# Designing an antibody Fv against a bacterial SnoaL-like protein

The starting design is an antibody Fv that sits against a bacterial SnoaL-like domain-containing protein, mainly through its heavy chain.

Target: MSKLIIQKFITAANSYDTQTVLDLFATDAVIDDVSVGENFEGLAGIKKYITTFFFGYHTKTELLSLEHTETGKILAKVDFTGDFGHETGGLEFRFNEAGLITIINAFLD

Starting design: VH: QVQLVQSGAEVKKPGSSVKVSCKASGYSLRGLTISWVRQAPGQGLEYLGIIEIVKGKTNYNEKFKGRVTITADKSTSTAYMELSSLRSEDTAVYYCARGFMLGGRFEFSFHVWGQGTMVTVSS VL: DVVMTQSPLSLPVTLGQPASISCRSSQSLLDSDGDTYLYWFQQRPGQSPRRLIYKASNRSSGVPDRFSGSGSGTDFTLKISRVEAEDVGVYYCMQGITSTPTFGQGTKLEIK

The predicted pose of the binder on its target:
Amino acid sequence: MSKLIIQKFITAANSYDTQTVLDLFATDAVIDDVSVGENFEGLAGIKKYITTFFFGYHTKTELLSLEHTETGKILAKVDFTGDFGHETGGLEFRFNEAGLITIINAFLD
Amino acid sequence: QVQLVQSGAEVKKPGSSVKVSCKASGYSLRGLTISWVRQAPGQGLEYLGIIEIVKGKTNYNEKFKGRVTITADKSTSTAYMELSSLRSEDTAVYYCARGFMLGGRFEFSFHVWGQGTMVTVSS
Amino acid sequence: DVVMTQSPLSLPVTLGQPASISCRSSQSLLDSDGDTYLYWFQQRPGQSPRRLIYKASNRSSGVPDRFSGSGSGTDFTLKISRVEAEDVGVYYCMQGITSTPTFGQGTKLEIK
């Protein structure tokens, strides 16, 4: 179930558990964060993104809501806190048939 | 909408200092860096230095020999560049440009630029 | 410092024709992380620089697909497949592999 995968992602990210986070992704997955201006591709790119922007700033993510926006897309509205202070935004997830994350589109409100 | 907005033009005497501001809006502070790049009239681009706003980490072009100081205020998402001991050769448009810090290293991506601040040093 | 050398420095082009700008670095821009730290910027008359290409070949968001970057190691090329009037300006390459990024001298593109 996609909701359980998103909750597992948030729990693992909040625990700074690199390998558990990476295990949720397809090997060719992409994170696209509009505030950065680059895509983070593959498990190596995803590892860089998570360790930098989540772990490196001690980010804690609170899930506020989930919404199915289109077929295969789930928008997680989130609240981030960390060294940067407090930010709200969204993580939009796509999954493959095996239930692995293939795309995250990240943005702030 | 993401943008960098700089303070207005300045006219300075040789030997004085100038402080230019650059406010970032529409971006996460995570990994946000602001670099300073200048362009003398009719000339190319020259990097001065960089700051990561949250942690305050800096790096400077050694060519300026400690004349440049870059600071930030994360509560206002604003970076400041101060250039001291001004000379006529420092007459230029000063730009700020956004990048990010990735894996503890500066990434000089410069994907967004401010509008520029003209600094004129009259001899 | 890494020296960035552009060629040509002046590039008059007929509208609708292709244009090509060369950039050579004094050392390899390929990092151990597998990325090549070469960037292209456009500066239209009276405007701030605008990033066109990052990490040698990736087009920035909003940049028309007539712009492309290629090359590796020390030799890089920016191509415009069909020059339009809005493409007038100065083009800069930049290396970002060292702690002090450095720019090429610029290539002024003009319509003739």

Binder residues are labelled heavy or light and numbered sequentially along each chain. Heavy Arg30, in CDR-H1, lies against an aromatic cluster of target Phe53, Tyr57, Phe80 and Phe84 and forms a salt bridge with target Glu87. CDR-H2 also meets target Tyr57, while CDR-H3 and the light chain cover the loop around target Glu38 and helical Lys48.

All structures and outcomes here are computed predictions that experiments would have to confirm. Each variant is built on the reference, the best design so far.

## Heavy Ser28Ile and light Lys55Asn

Problem: Heavy Ser28 hydrogen-bonds to target Glu87 and touches Leu108, while light Lys55, in CDR-L2, pairs with target Glu38. What does replacing both do?

Solution: The variant scores below the reference. Heavy Ile28 keeps only target Leu108, and light Asn55 makes no lasting contact. The lost salt bridge may be responsible, though neither mutation is tested alone.

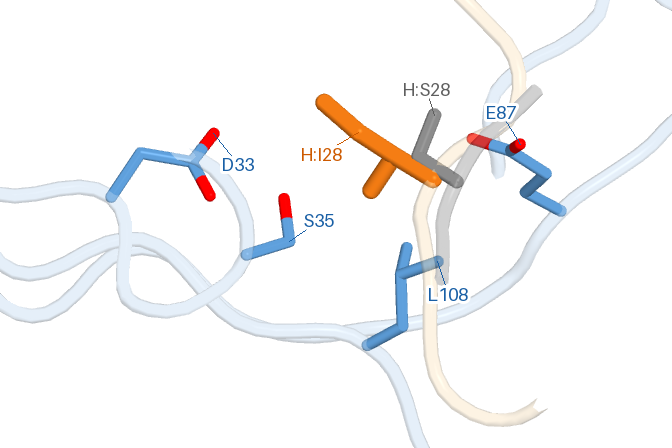
Heavy Ser28Ile, with the old side chain gray, the new one orange, and target Ser35, Glu87 and Leu108 blue. Dashes in these pictures mark polar contacts in a single prediction; the description keeps to bonds found in a majority of the models.

## Heavy Glu52Phe/Val54His

Problem: In CDR-H2, Glu52 hydrogen-bonds to target Tyr57, and Val54 rests against target Tyr57, Asp83 and Phe84. How do two rings fare here?

Solution: They score far below the reference. Heavy Phe52 touches target Tyr57 without the hydrogen bond, and heavy His54 bonds to the target Phe84 backbone. Heavy Arg30 loses its salt bridge and heavy Gly31 its bond to target Tyr57, suggesting that the bulk disturbs CDR-H1.

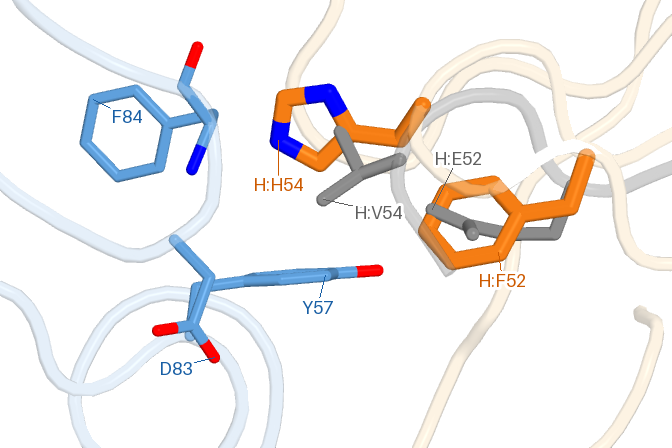
Heavy Glu52Phe/Val54His with target Tyr57, Asp83 and Phe84.

## Heavy Tyr27Ser/Ser28Arg/Arg30His

Problem: Heavy Tyr27 touches target Ser35, while heavy Ser28 and Arg30 both engage target Glu87. What follows when all three change?

Solution: The result is about level with the reference, which stays. Heavy His30 retains much of the aromatic packing but lacks the salt bridge. Heavy Arg28 forms a new one with target Asp33 and reaches Phe80, perhaps compensating.

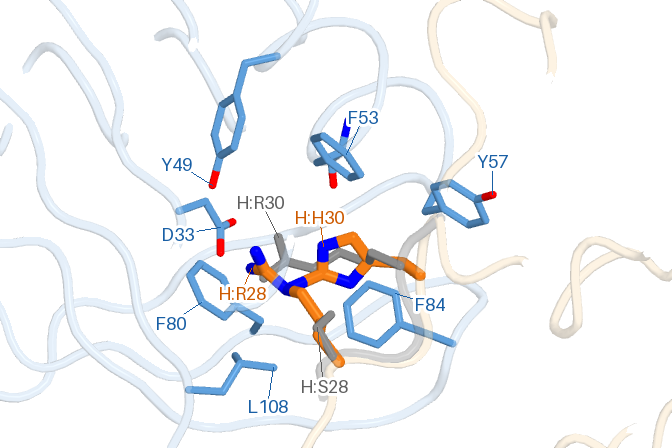
Heavy Ser28Arg/Arg30His with target Asp33, Phe53, Tyr57, Phe80 and Phe84.

## Heavy Ser28Gly/Met101Ile

Problem: Heavy Ser28 contacts target Glu87 and Leu108; Met101, in CDR-H3, only grazes target Thr52, Phe53 and Tyr57. Do these side chains matter?

Solution: The variant roughly ties the reference and is not kept. Both new residues only brush the target, so the serine's hydrogen bond appears dispensable here.

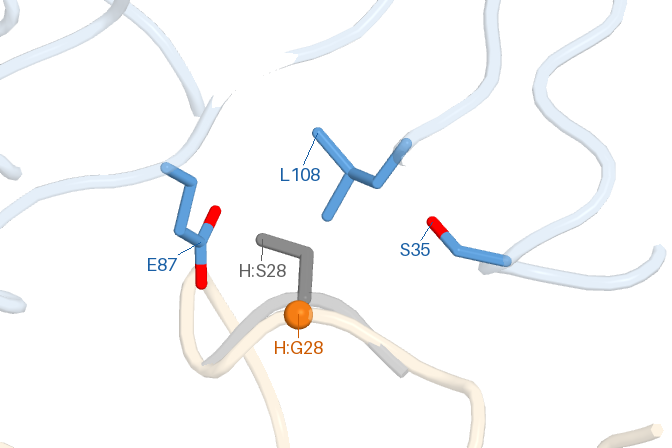
Heavy Ser28Gly with target Ser35, Glu87 and Leu108.

## Heavy Ser28Glu/Met101Ser

Problem: What if that serine beside target Glu87 becomes glutamate, and the loosely engaged methionine becomes serine?

Solution: This pair scores below the reference. Heavy Glu28 sits close to target Glu87, heavy Arg30 loses its salt bridge, and heavy Tyr27 leaves target Ser35. Repulsion between the carboxylates is a likely cause.

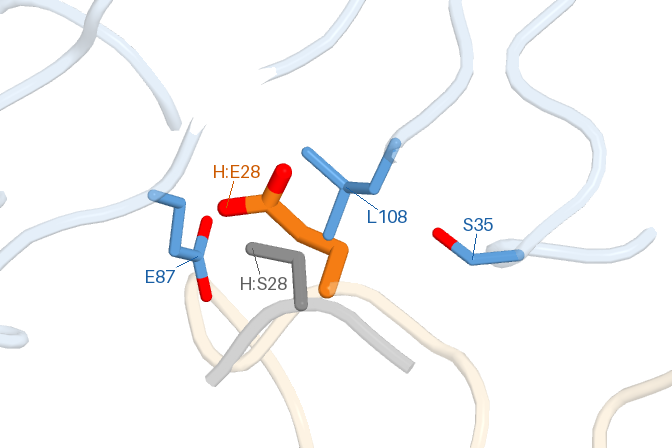
Heavy Ser28Glu with target Ser35, Glu87 and Leu108.

## Heavy Tyr27Ser/His111Phe

Problem: Heavy Tyr27 touches target Ser35, and His111, in CDR-H3, touches target Gly37. How does this target loop respond to the mutations?

Solution: The variant scores above the reference and replaces it. Heavy Ser27 still meets target Ser35, while heavy Phe111 spreads across target Ser35, Val36 and Gly37. Broader packing by a nonpolar ring plausibly helps, though the serine may contribute.

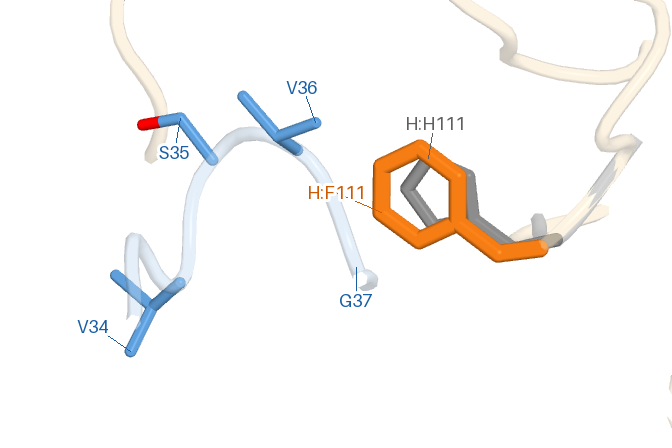
Heavy His111Phe with target Val34, Ser35, Val36 and Gly37.

## Heavy Val54Ile/Phe100Leu and light Tyr54His

Problem: Heavy Val54 meets target Tyr57, Asp83 and Phe84, and heavy Phe100 covers target Val36 and Glu38. Light Tyr54, a framework residue, also touches that glutamate. What do these modest swaps do?

Solution: Together they score below the reference. Both heavy positions keep their partners, with Leu100 adding target Phe53, but light His54 disengages and CDR-H1 loses contacts with target Ser35 and Leu108. Those losses probably outweigh the gain.

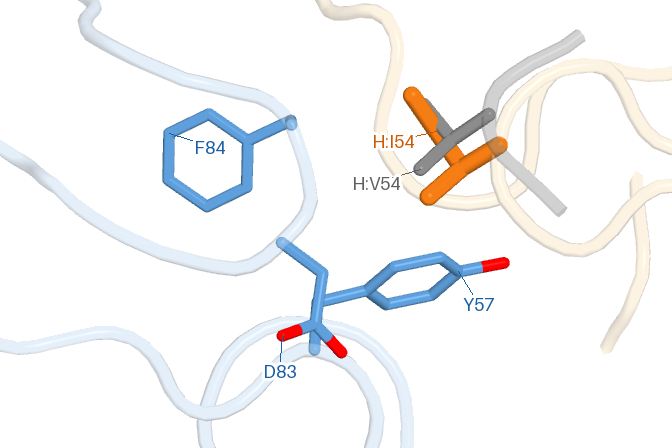
Heavy Val54Ile with target Tyr57, Asp83 and Phe84.

## Heavy Leu29Ser/Lys55Tyr/Glu107Ile

Problem: The heavy Leu29 backbone bonds to target Glu87. Heavy Lys55, in CDR-H2, bonds to the target Gly56 backbone and lies against Tyr57, while heavy Glu107 has no stable partner. How does the triple mutation compare?

Solution: It scores above the reference and is carried forward. Heavy Tyr55 keeps the lysine's contacts and adds packing and a hydrogen bond with target Asp83, the likeliest source of the gain. Contacts at the other two positions are unchanged, and light Asp33 loses its salt bridge with target Lys48.

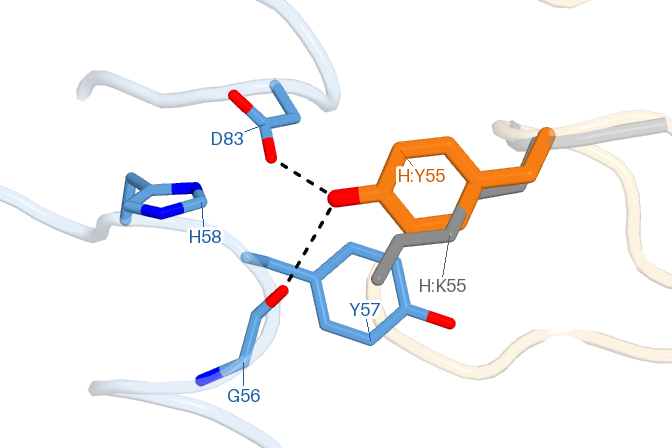
Heavy Lys55Tyr with target Gly56, Tyr57 and Asp83.

## Heavy Ser27Tyr/Tyr55Arg/Arg105Lys

Problem: Heavy Ser27 touches target Ser35, heavy Tyr55 spans target Gly56, Tyr57 and Asp83, and heavy Arg105 makes no lasting contact. Where does this variant land?

Solution: It scores below the reference. Heavy Tyr27 adds target Val34, and heavy Lys105 stays unengaged. Heavy Arg55 bonds to target Gly56 and Tyr57 but gives up Asp83, which may explain the drop.

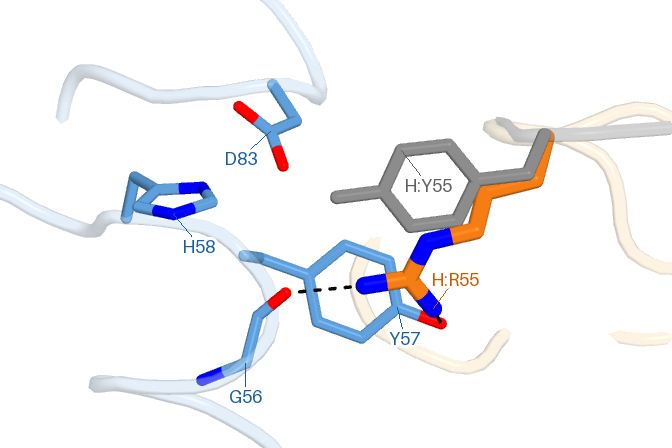
Heavy Tyr55Arg with target Gly56, Tyr57 and Asp83.

## Heavy Tyr55Glu and light Asp33Ile

Problem: Heavy Tyr55 bonds to target Gly56 and Asp83, while light Asp33, in CDR-L1, now only skims target Lys48. What happens when both are mutated?

Solution: The score falls far below the reference. Light Ile33 remains peripheral, but heavy Glu55 loses the tyrosine's contacts and brings negative charge near target Asp83. Lost packing and repulsion probably act together.

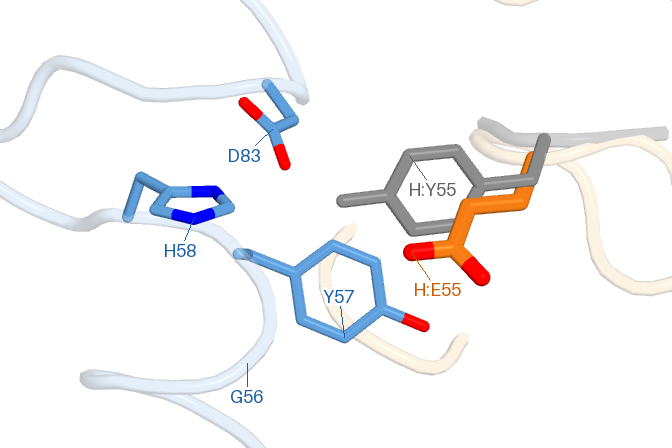
Heavy Tyr55Glu with target Gly56, Tyr57 and Asp83.

## Heavy Ser27Tyr/Arg30Met/Phe111His

Problem: Heavy Ser27 and Phe111 meet the target's Ser35 loop, and heavy Arg30 links the aromatic cluster to target Glu87. What do two reversions and a methionine do?

Solution: This combination scores far below the reference. Heavy Met30 preserves the aromatic packing but cannot form a salt bridge. Heavy Tyr27 and His111 still meet the loop, although heavy Ser28 loses a backbone bond there. The missing charge and the reversions may share the cost.

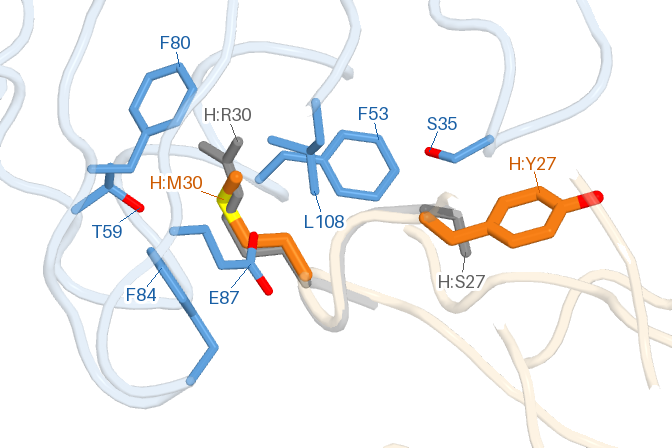
Heavy Ser27Tyr/Arg30Met with target Ser35, Phe53, Phe80, Phe84 and Glu87.

## Heavy Ser28Asn/Phe111Leu

Problem: Heavy Ser28 contacts target Ser35, Glu87 and Leu108, and heavy Phe111 covers target Ser35 through Gly37. How do replacements of similar polarity fare?

Solution: They score below the reference. Both new residues make only glancing contact, and heavy Arg30 loses its salt bridge. Shape seems to matter as well as polarity, since leucine lacks the ring's broad face.

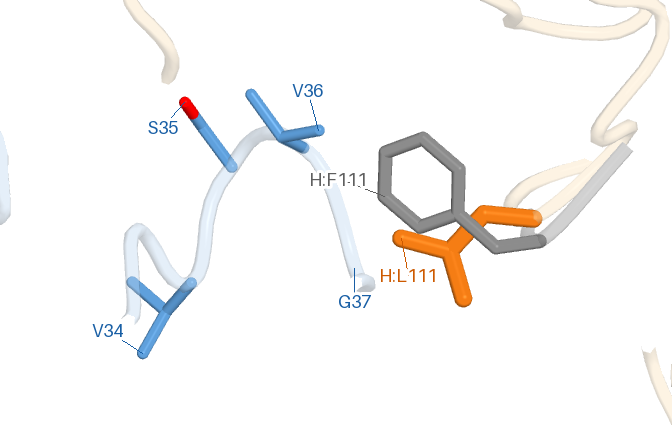
Heavy Phe111Leu with target Val34, Ser35, Val36 and Gly37.

## Heavy Ser27Tyr/Tyr55Lys

Problem: Heavy Ser27 meets target Ser35, and heavy Tyr55 meets target Gly56, Tyr57 and Asp83. What does restoring both starting residues do?

Solution: The variant scores below the reference. Heavy Tyr27 keeps its partner, whereas heavy Lys55 holds only target Gly56 and Tyr57. This again suggests that reaching target Asp83 is valuable.

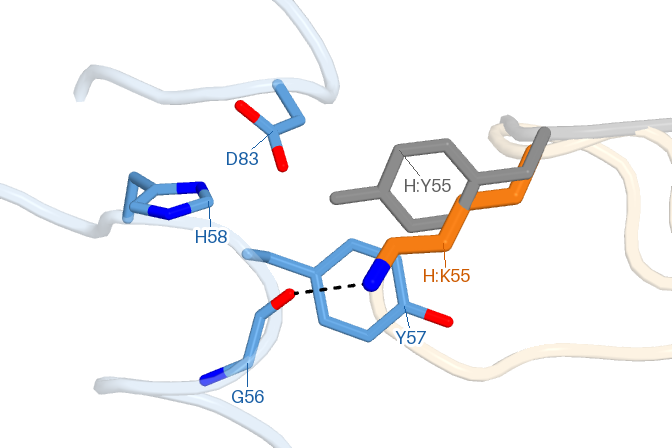
Heavy Tyr55Lys with target Gly56, Tyr57 and Asp83.

## Heavy Val54Asn/Tyr55Phe/Gly103Lys

Problem: Heavy Val54 and Tyr55 both touch target Tyr57 and Asp83, and the backbone of Gly103, in CDR-H3, bonds to target Thr52. How does changing all three compare?

Solution: The result scores below the reference. Heavy Phe55 keeps the packing without the hydrogen bonds, heavy Asn54 leaves target Asp83, and heavy Lys103 trades the backbone bond for contact with target Lys48. The missing hydrogen bonds are a plausible cause.

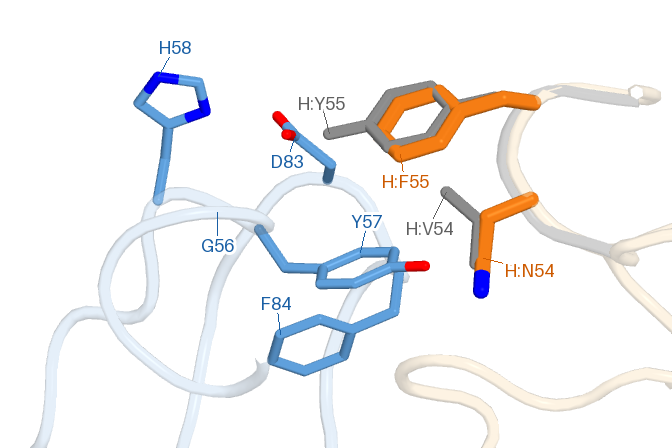
Heavy Val54Asn/Tyr55Phe with target Gly56, Tyr57, Asp83 and Phe84.

## Heavy Leu32Met/Gly103Glu

Problem: Heavy Leu32, in CDR-H1, has no consistent target contact, and heavy Gly103 bonds to target Thr52. What do methionine and glutamate bring?

Solution: The pair scores above the reference and is kept. Heavy Glu103 retains the backbone bond and rests against target Lys48. Opposite charges may help, although no salt bridge is modelled. The contacts reveal no role for heavy Met32.

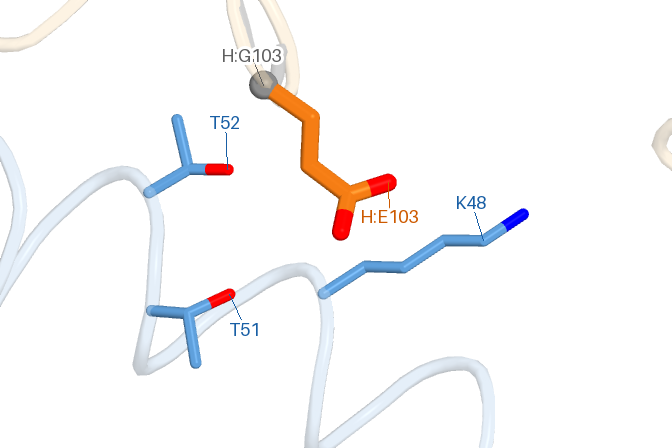
Heavy Gly103Glu with target Lys48, Thr51 and Thr52.

## What the target wants

The best design carries heavy Tyr27Ser/Leu29Ser/Leu32Met/Lys55Tyr/Gly103Glu/Glu107Ile/His111Phe and the original light chain. It scores far above the start, with a confidently predicted interface.

Final design: VH: QVQLVQSGAEVKKPGSSVKVSCKASGSSSRGMTISWVRQAPGQGLEYLGIIEIVYGKTNYNEKFKGRVTITADKSTSTAYMELSSLRSEDTAVYYCARGFMLEGRFIFSFFVWGQGTMVTVSS VL: DVVMTQSPLSLPVTLGQPASISCRSSQSLLDSDGDTYLYWFQQRPGQSPRRLIYKASNRSSGVPDRFSGSGSGTDFTLKISRVEAEDVGVYYCMQGITSTPTFGQGTKLEIK

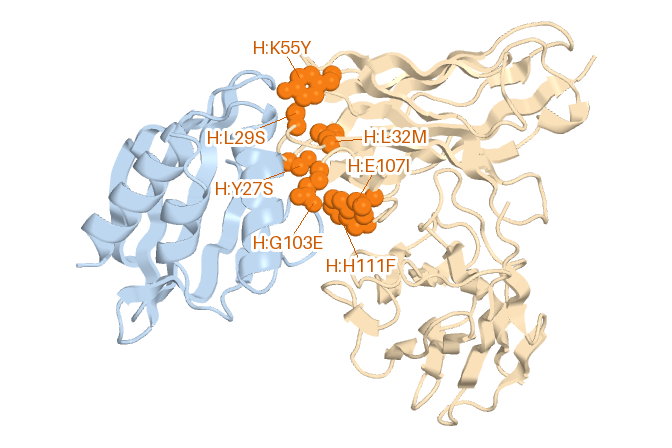
The final complex, with the target pale blue, the binder pale orange and mutated side chains as orange spheres.

Because mutations come in groups, individual preferences are inferred. The predictions favor side chains that combine packing with polar bonds: arginine at heavy 30 for the target's aromatic cluster and Glu87, and tyrosine at heavy 55 for target Gly56, Tyr57 and Asp83. Heavy Glu52 and compact Val54 complete that patch.

Along the target loop from Ser35 to Phe40, they favor phenylalanine at heavy 100 and 111, a small serine at heavy 27, and light Tyr54 and Lys55 beside target Glu38. Near target Lys48 and Thr52, they favor glutamate at heavy 103 alongside the unchanged, hydrophobic heavy Leu102.

The predictions disfavor acids at heavy 28 or 55, which face target carboxylates, paired rings at heavy 52 and 54, and giving up the heavy Arg30 salt bridge without a replacement.